Mutating a nanobody against a Micrococcaceae endonuclease domain-containing protein

The target is an endonuclease domain-containing protein from Micrococcaceae: MTARAAVELLRPGVDSPPESRLRLLIHNAGLPEPEVNQWIAGPDGRAISRPDLQYRRLRIALEYEGEHHLLDPAQWHRDIERDDRLRQVGWVVLRFTKKHLRQENAPATVEKIRRTLLDRGWRPGQSV

The starting nanobody, numbered sequentially rather than by an antibody scheme: EVQLVESGGGLVQAGGSLRLSCVASGISVDVNLLAWYRQPPGNERDWVATIYDDRIKYADSVKGRFTVSRDNAKNTLYLQMNSLEPEDTATYYCWDRSSNIWGQGTLVTVSS

Structure prediction before any mutation:
């Protein structure tokens, strides 16, 4: 069974990993399919980040923030610096927590992603 | 678009109190992980406090003196600062984890 097929058999919020739930949320909302776990490099060719999901052409990175280190300010320092480097090369970075993926908050999360896609030049019916 | 606007800073004597506000748009203070940071003159930004869902954490240096709260109807985050000390002098920022967006900051000066 492929990883894709396993994800499609899972029910939202029951057995799926949180980052897979973000990808499923995007899919079910009819938004373009993002690339998964791909490295982003700076102009010097050095790796900057490997976000969970990305839209490379539009320079949008999406990250899921796991609960293990969610309230750890020391970890935030590293993330802030990495995100700032991405922004310096034209990327927008969005981070989502478990609460953003809850059923009551999912429509707002989808709308945030859709708005970001539109702001970066995507239009409905276009591939990315 | 995410925008965070701090206010309420000013000059206060040691031992005094101040309440800072951070009015948010483009995010929900009820949903998002938000934090207060401060930057003392000539120094790096330091973490002060965090609120996420029903959890609030404070830096040891402010624990017991500062209180975070929010008003969901106004989409506003608050920092109540009591028993202020000269070492609390800084520009105070609110920060949204999801977007990594900072407010413009509000200056707090605590005189001896």
């Amino acid at each position: 069974m492929t990883a894709r097929a396993a994800v499609e058999l899972l029910r939202p919020g029951v057995d799926s990993p949180p980052e897979s739930r973000l990808r499923l949320l995007i899919h079910n909302a009819g938004l373009p399919e993002p690339e998964v776990n791909q490295w982003i490099a700076g102009p010097d060719g050095r790796a900057i980040s490997r976000p969970d999901l990305q839209y490379r052409r539009l320079r949008i990175a999406l990250e899921y923030e796991g609960e293990h280190h969610l309230l750890d300010p020391a970890q935030w320092h590293r993330d802030i610096e990495r995100d700032d480097r991405l922004r310096q090369v034209g990327w927008v970075v969005l981070r989502f927590t478990k609460k953003h993926l809850r059923q009551e908050n999912a429509p707002a999360t989808v709308e945030k992603i859709r708005r970001t896609l539109l702001d970066r030049g995507w239009r409905p019916g276009q591939s990315v | 678009e995410v925008q965070l606007v701090e206010s309420g800073g000013g000059l206060v004597q040691a031992g005094g109190s101040l309440r800072l506000s951070c009015v948010a748009s483009g995010i929900s203070v009820d949903v998002n992980l938000l934090a207060w940071y401060r930057q003392p003159p000539g120094n790096e930004r330091d973490w002060v406090a965090t609120i996420y869902d029903d959890r609030i954490k404070y830096a040891d240096s402010v624990k017991g003196r500062f209180t975070v709260s929010r008003d969901n109807a106004k989409n506003t985050l608050y920092l109540q600062m009591n028993s202020l000390e000269p070492e609390d002098t800084a520009t105070y920022y609110c920060w949204d984890r999801s977007s990594n967006i900072w407010g413009q900051g509000t200056l707090v000066t605590v005189s001896s």

Every structure and every effect on binding described here is computed, not measured.

1. What happens on mutating the nanobody's serine 98 to asparagine, in CDR3? Predicted affinity is essentially unchanged, and the starting design remains the incumbent. Either residue hydrogen-bonds to the backbone of target Arg95. Asparagine adds packing against target Arg95 and His100, to no evident benefit.

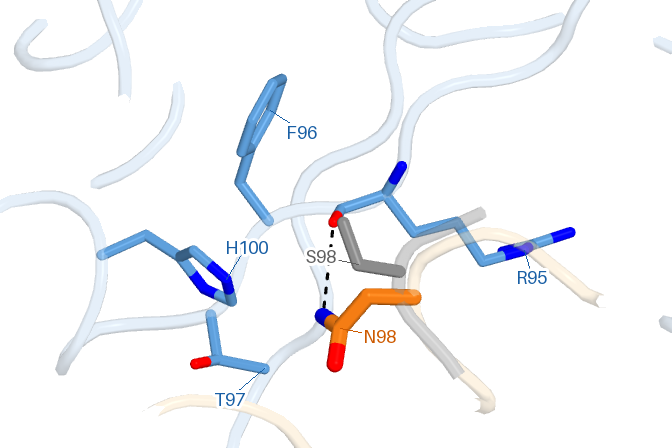
Serine 98 (gray, old) to asparagine (orange, new), with target Arg95, Phe96, Thr97 and His100 in blue. In every panel, a dashed line is a polar contact in that particular model; only those that persist from model to model count as bonds in the text.

2. How does arginine 97 to threonine, also in CDR3, fare? Predicted affinity decreases sharply. Arginine forms salt bridges with target Glu65 and Asp79 and lies against target Trp76. The variant cannot be placed reliably, probably because a short, neutral side chain cannot replace those interactions.

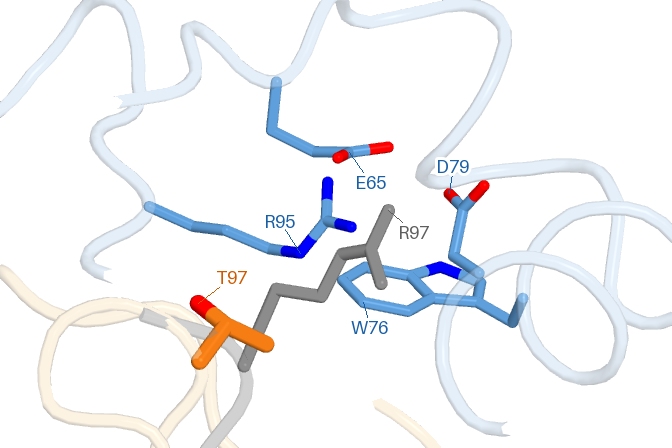
Arginine 97 to threonine, with target Glu65, Trp76, Asp79 and Arg95.

3. What about valine 31 to glycine in CDR1, with asparagine 100 to arginine in CDR3? A much weaker binder is expected, and its position on the target is uncertain. In the incumbent, Val31 touches target His100 and Asn105, while Asn100 hydrogen-bonds to target Asp84. Lost packing or the bulky new charge could be responsible.

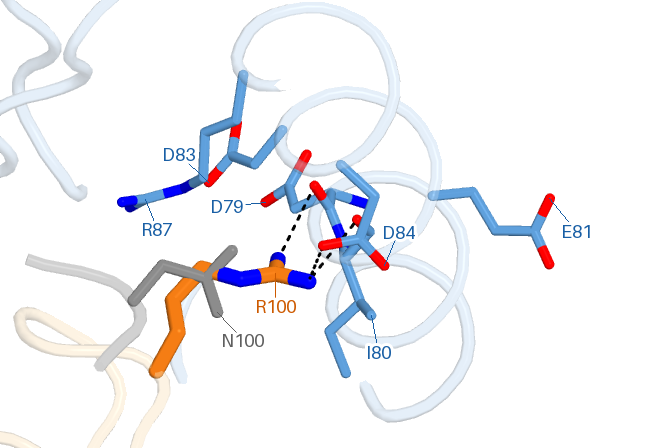
Asparagine 100 to arginine, with target Ile80, Asp83, Asp84 and Arg87.

4. What does serine 98 to proline do? Predicted affinity decreases. Proline rests against target Arg95 but loses the hydrogen bonds to its backbone, and other contacts shift. Proline has no amide hydrogen to donate, which plausibly spoils the pairing with this target strand.

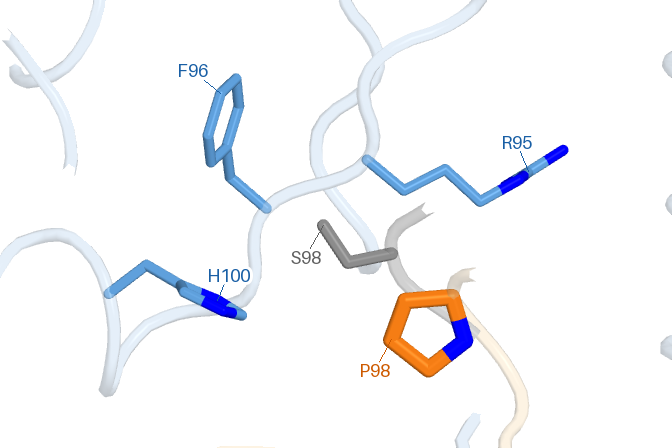
Serine 98 to proline, with target Arg95, Phe96 and His100.

5. What follows from leucine 33 to phenylalanine in CDR1, with aspartate 53 to glutamate in CDR2? Predicted affinity falls steeply, and no trustworthy complex emerges. Leu33 sits against target Leu70 and Trp76, and Asp53 forms a salt bridge with target Lys99. Both replacements are larger, and either may fit poorly.

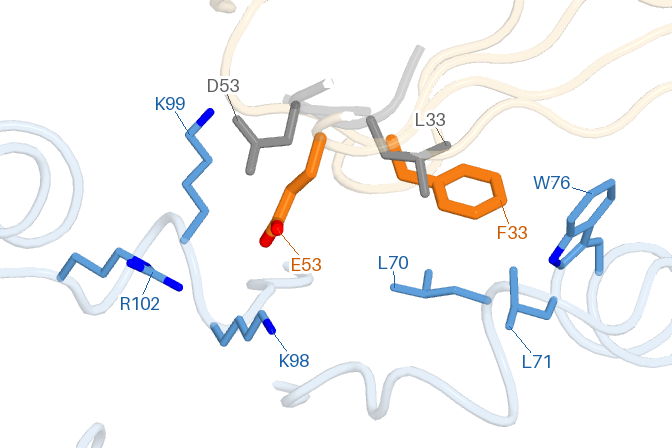
Leucine 33 to phenylalanine and aspartate 53 to glutamate, with target Leu70, Trp76 and Lys99.

6. And if aspartate 53 to glutamate accompanies tyrosine 52 to phenylalanine? This variant is also expected to bind far more weakly. Tyr52 packs against target Leu70, Thr97 and Lys99, hydrogen-bonding to Thr97 and the Lys99 backbone. Losing its hydroxyl may matter, but there is no dependable structure and the mutations are not separated.

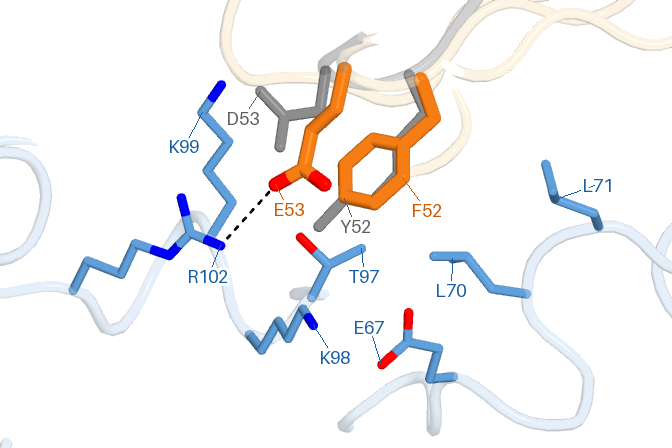
Tyrosine 52 to phenylalanine and aspartate 53 to glutamate, with target Leu70, Thr97 and Lys99.

7. How does valine 31 to phenylalanine combine with asparagine 100 to arginine? Predicted affinity decreases greatly, leaving the binding geometry unresolved. Arg100 is shared with variant 3 and might be repelled by target Arg87. However, glycine and phenylalanine could each disturb valine's fit against target His100 and Asn105.

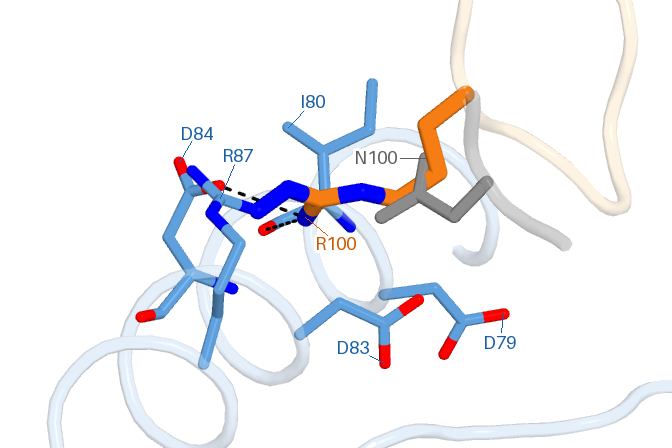
Asparagine 100 to arginine, with target Asp79, Asp83, Asp84 and Arg87.

8. What comes of arginine 97 to tyrosine with serine 98 to glutamine? The prediction is a far weaker binder with no settled placement. Tyrosine cannot form arginine's salt bridges to target Glu65 and Asp79, a likely cause, though glutamine beside target Arg95 may contribute.

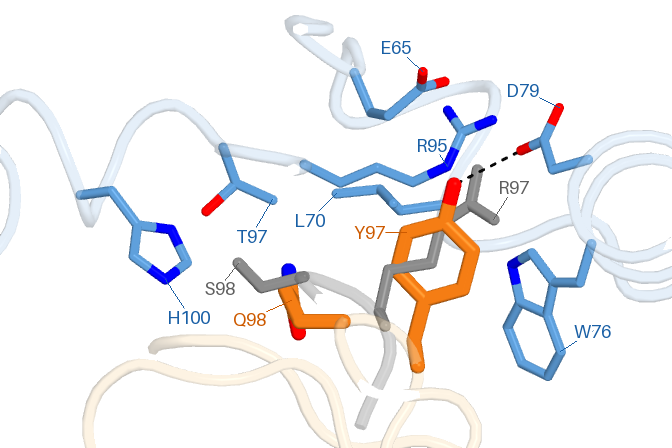
Arginine 97 to tyrosine and serine 98 to glutamine, with target Glu65, Asp79 and Arg95.

9. What about leucine 33 to valine with serine 98 to asparagine? Predicted affinity increases, and this variant becomes the incumbent. Val33 still touches target Leu70 but leaves target Trp76, which the nanobody's Ala35 and Tyr37 now contact. Asn98 packs against target Arg95 and hydrogen-bonds to its backbone. Since Asn98 alone makes little difference, the smaller residue at 33 probably matters, by itself or in combination.

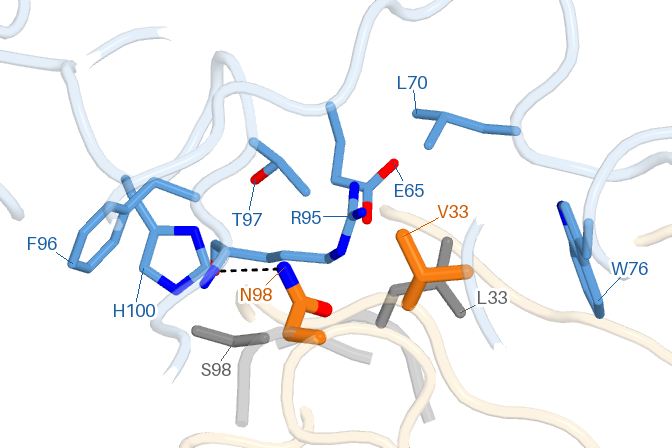
Leucine 33 to valine and serine 98 to asparagine, with target Leu70, Trp76 and Arg95.

10. What does aspartate 53 to glutamate do alone? It is expected to give a weaker binder. In this incumbent, Asp53 forms salt bridges with target Lys99 and Arg102. Glutamate keeps only the Arg102 bridge and approaches the like-charged target Glu67, while the nanobody's Tyr52 loses contact with Lys99. The extra length seems to misplace the charge.

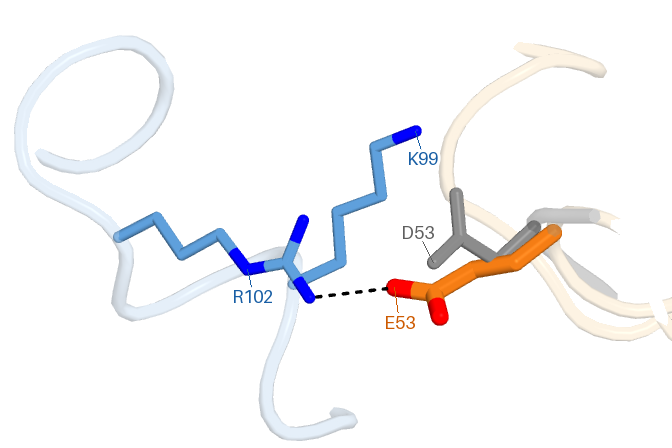
Aspartate 53 to glutamate, with target Lys99 and Arg102.

11. How does asparagine 100 to serine fare? Predicted affinity increases, so Ser100 is carried forward. A hydrogen bond to target Asp84 gives way to hydrogen bonds with target Asp83 and Arg87, plus packing against Asp83. The small hydroxyl side chain appears to suit this helix, although contacts also rearrange around target Trp76 and Ile80.

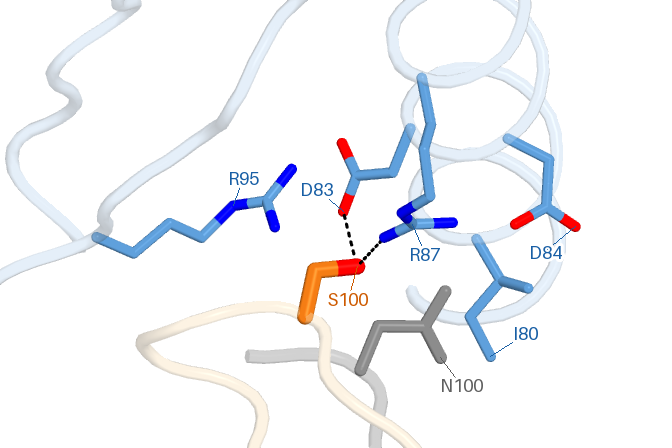
Asparagine 100 to serine, with target Asp83, Asp84 and Arg87.

12. What happens with valine 33 to asparagine and, in CDR3, serine 99 to asparagine? The variant is expected to be a stronger binder, and both mutations join the incumbent. Asn33 preserves valine's contacts with target Leu70 and Trp76. Whereas Ser99 only grazes target Val93 and Leu94, Asn99 hydrogen-bonds to target Lys112, and the nanobody's Arg97 gains a backbone hydrogen bond to target Arg95. These bonds may explain the gain, but neither mutation is tested alone.

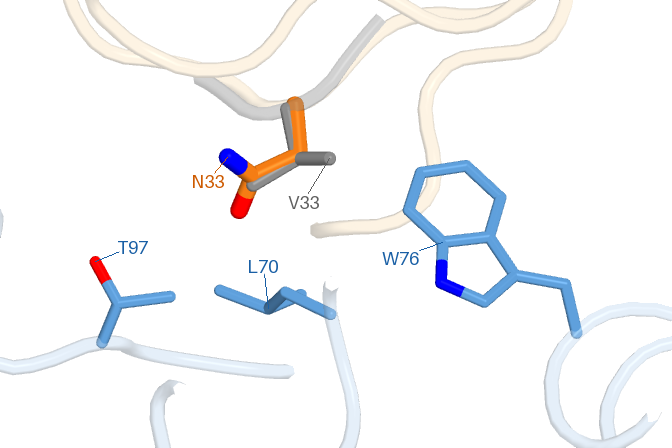
Valine 33 to asparagine, with target Leu70, Trp76 and Thr97.

13. What follows from arginine 97 to serine with asparagine 98 to threonine? Predicted affinity decreases sharply. Thr98 keeps the backbone pairing with target Arg95 and hydrogen-bonds to target His100. Ser97 merely brushes Arg95, giving up the salt bridges and the contact with target Trp76, which makes it the likelier cause.

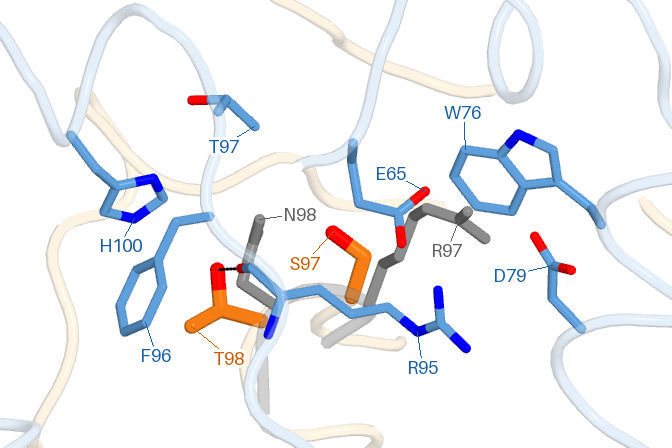
Arginine 97 to serine and asparagine 98 to threonine, with target Glu65, Asp79, Arg95 and His100.

14. What about valine 31 to aspartate with lysine 57 to serine, in CDR2? A weaker binder is predicted. Asp31 exchanges packing against target His100 and Asn105 for a salt bridge with target Lys99, and Ser57 loses lysine's hydrogen bond to the target Leu71 backbone. The new charge pair apparently does not repay the losses.

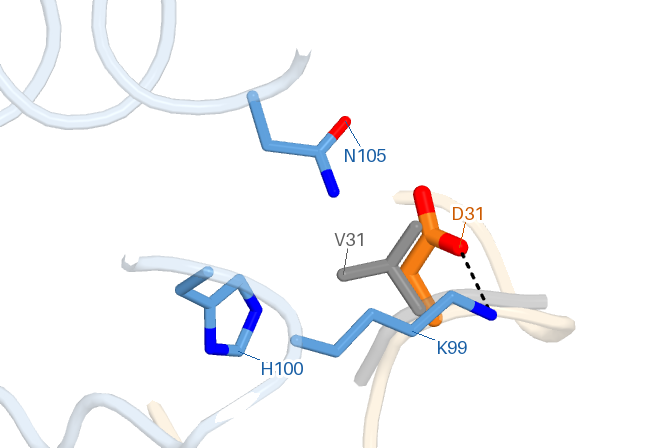
Valine 31 to aspartate, with target Lys99, His100 and Asn105.

15. What does arginine 97 to asparagine do? Predicted affinity decreases. Asparagine retains contact with target Trp76 and the backbone hydrogen bond to target Arg95, and it removes a positive charge from beside that arginine. The salt bridges to target Glu65 and Asp79 disappear, suggesting that they outweigh any repulsion.

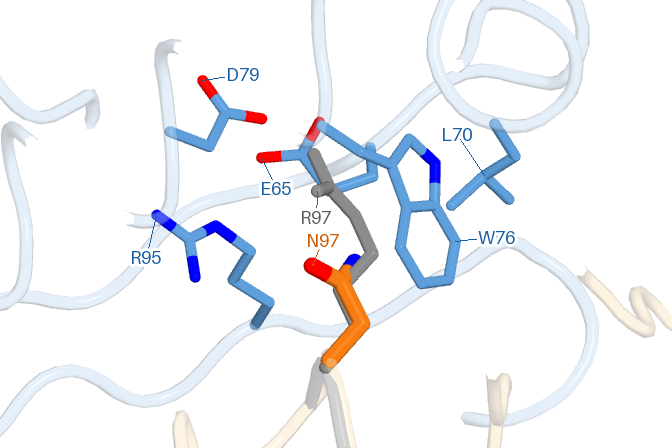
Arginine 97 to asparagine, with target Glu65, Trp76, Asp79 and Arg95.

16. How does asparagine 98 to tyrosine combine with serine 100 to lysine? Expected binding is much weaker, and the complex cannot be modelled with confidence. Tyrosine may crowd the target strand at Arg95, or lysine may disrupt serine's bonds to target Asp83 and Arg87.

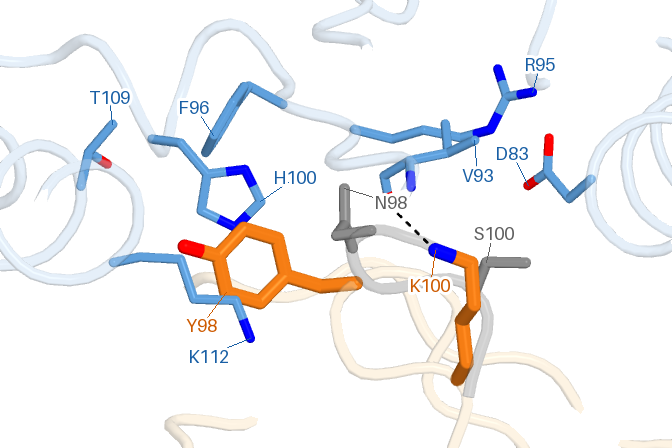
Asparagine 98 to tyrosine and serine 100 to lysine, with target Asp83, Arg95 and His100.

17. What comes of asparagine 99 to aspartate? Predicted affinity stays about level, and the incumbent keeps Asn99. The hydrogen bond to target Lys112 becomes a salt bridge, whose attraction may be offset by the cost of stripping water from the charges.

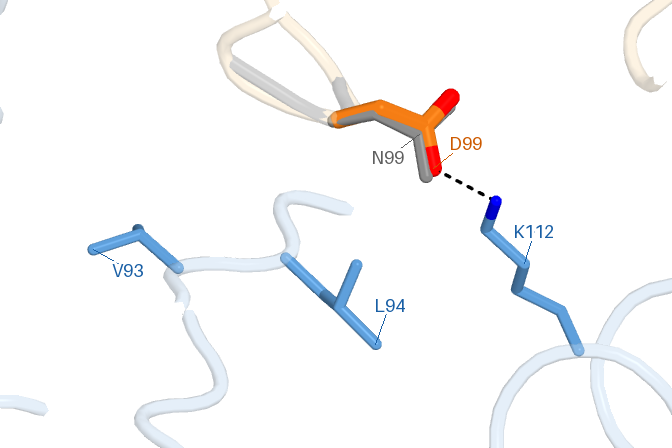
Asparagine 99 to aspartate, with target Val93, Leu94 and Lys112.

18. What happens with aspartate 53 to isoleucine and, in CDR3, tryptophan 95 to aspartate? Predicted affinity drops steeply, with no reliable arrangement on the target. Isoleucine cannot form the salt bridge to target Lys99, and aspartate puts a charge where a large ring covers target Trp76 and Ile80. Either change could account for the drop.

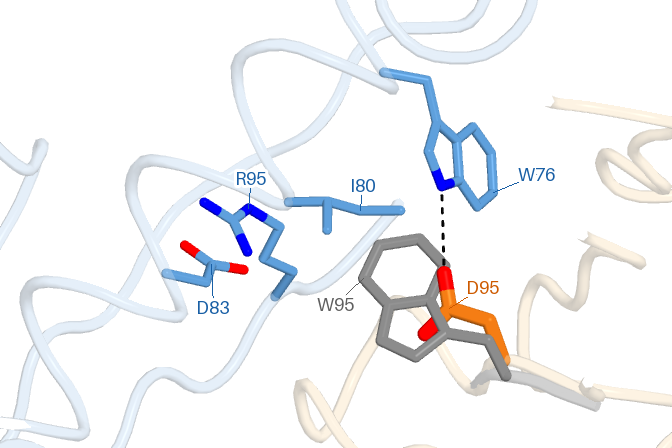
Tryptophan 95 to aspartate, with target Trp76, Ile80, Asp83 and Arg95.

The best design overall is variant 12, which carries Asn33, Asn98, Asn99 and Ser100 and is expected to be a much stronger binder than the starting nanobody.

Its sequence: EVQLVESGGGLVQAGGSLRLSCVASGISVDVNNLAWYRQPPGNERDWVATIYDDRIKYADSVKGRFTVSRDNAKNTLYLQMNSLEPEDTATYYCWDRNNSIWGQGTLVTVSS

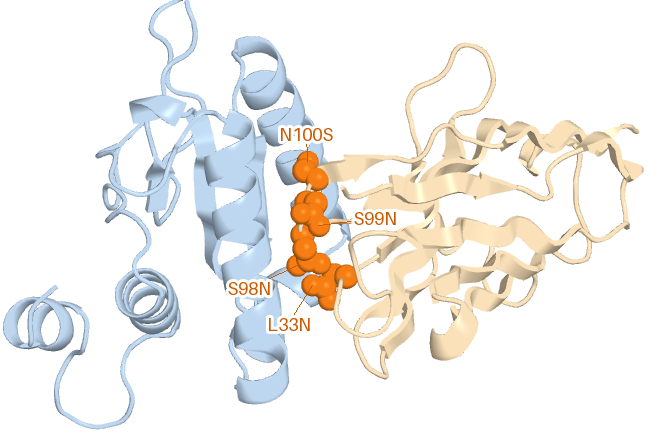
The final complex, with the target pale blue, the nanobody pale orange and side chains that differ from the start as orange spheres.

Against this target, the predictions favor a CDR3 with arginine at 97, reaching target Glu65 and Asp79. Beside it, they favor serine or asparagine at 98 to pair with the target Arg95 backbone, asparagine or aspartate at 99 to meet target Lys112, and serine at 100 for target Asp83 and Arg87.

Elsewhere, they favor a compact valine or asparagine at 33 against target Leu70, and aspartate over glutamate at 53 beside target Lys99. The best design also retains the packing of its Val31, Tyr52 and Trp95 and the hydrogen bond from its Lys57, though these residues are changed only in paired mutations.

The predictions argue against replacing Arg97, lengthening Asp53 or putting proline at 98. Less certainly, because other mutations accompany them, they also disfavor aromatic rings at 33 or 98 and long, positively charged side chains at 100.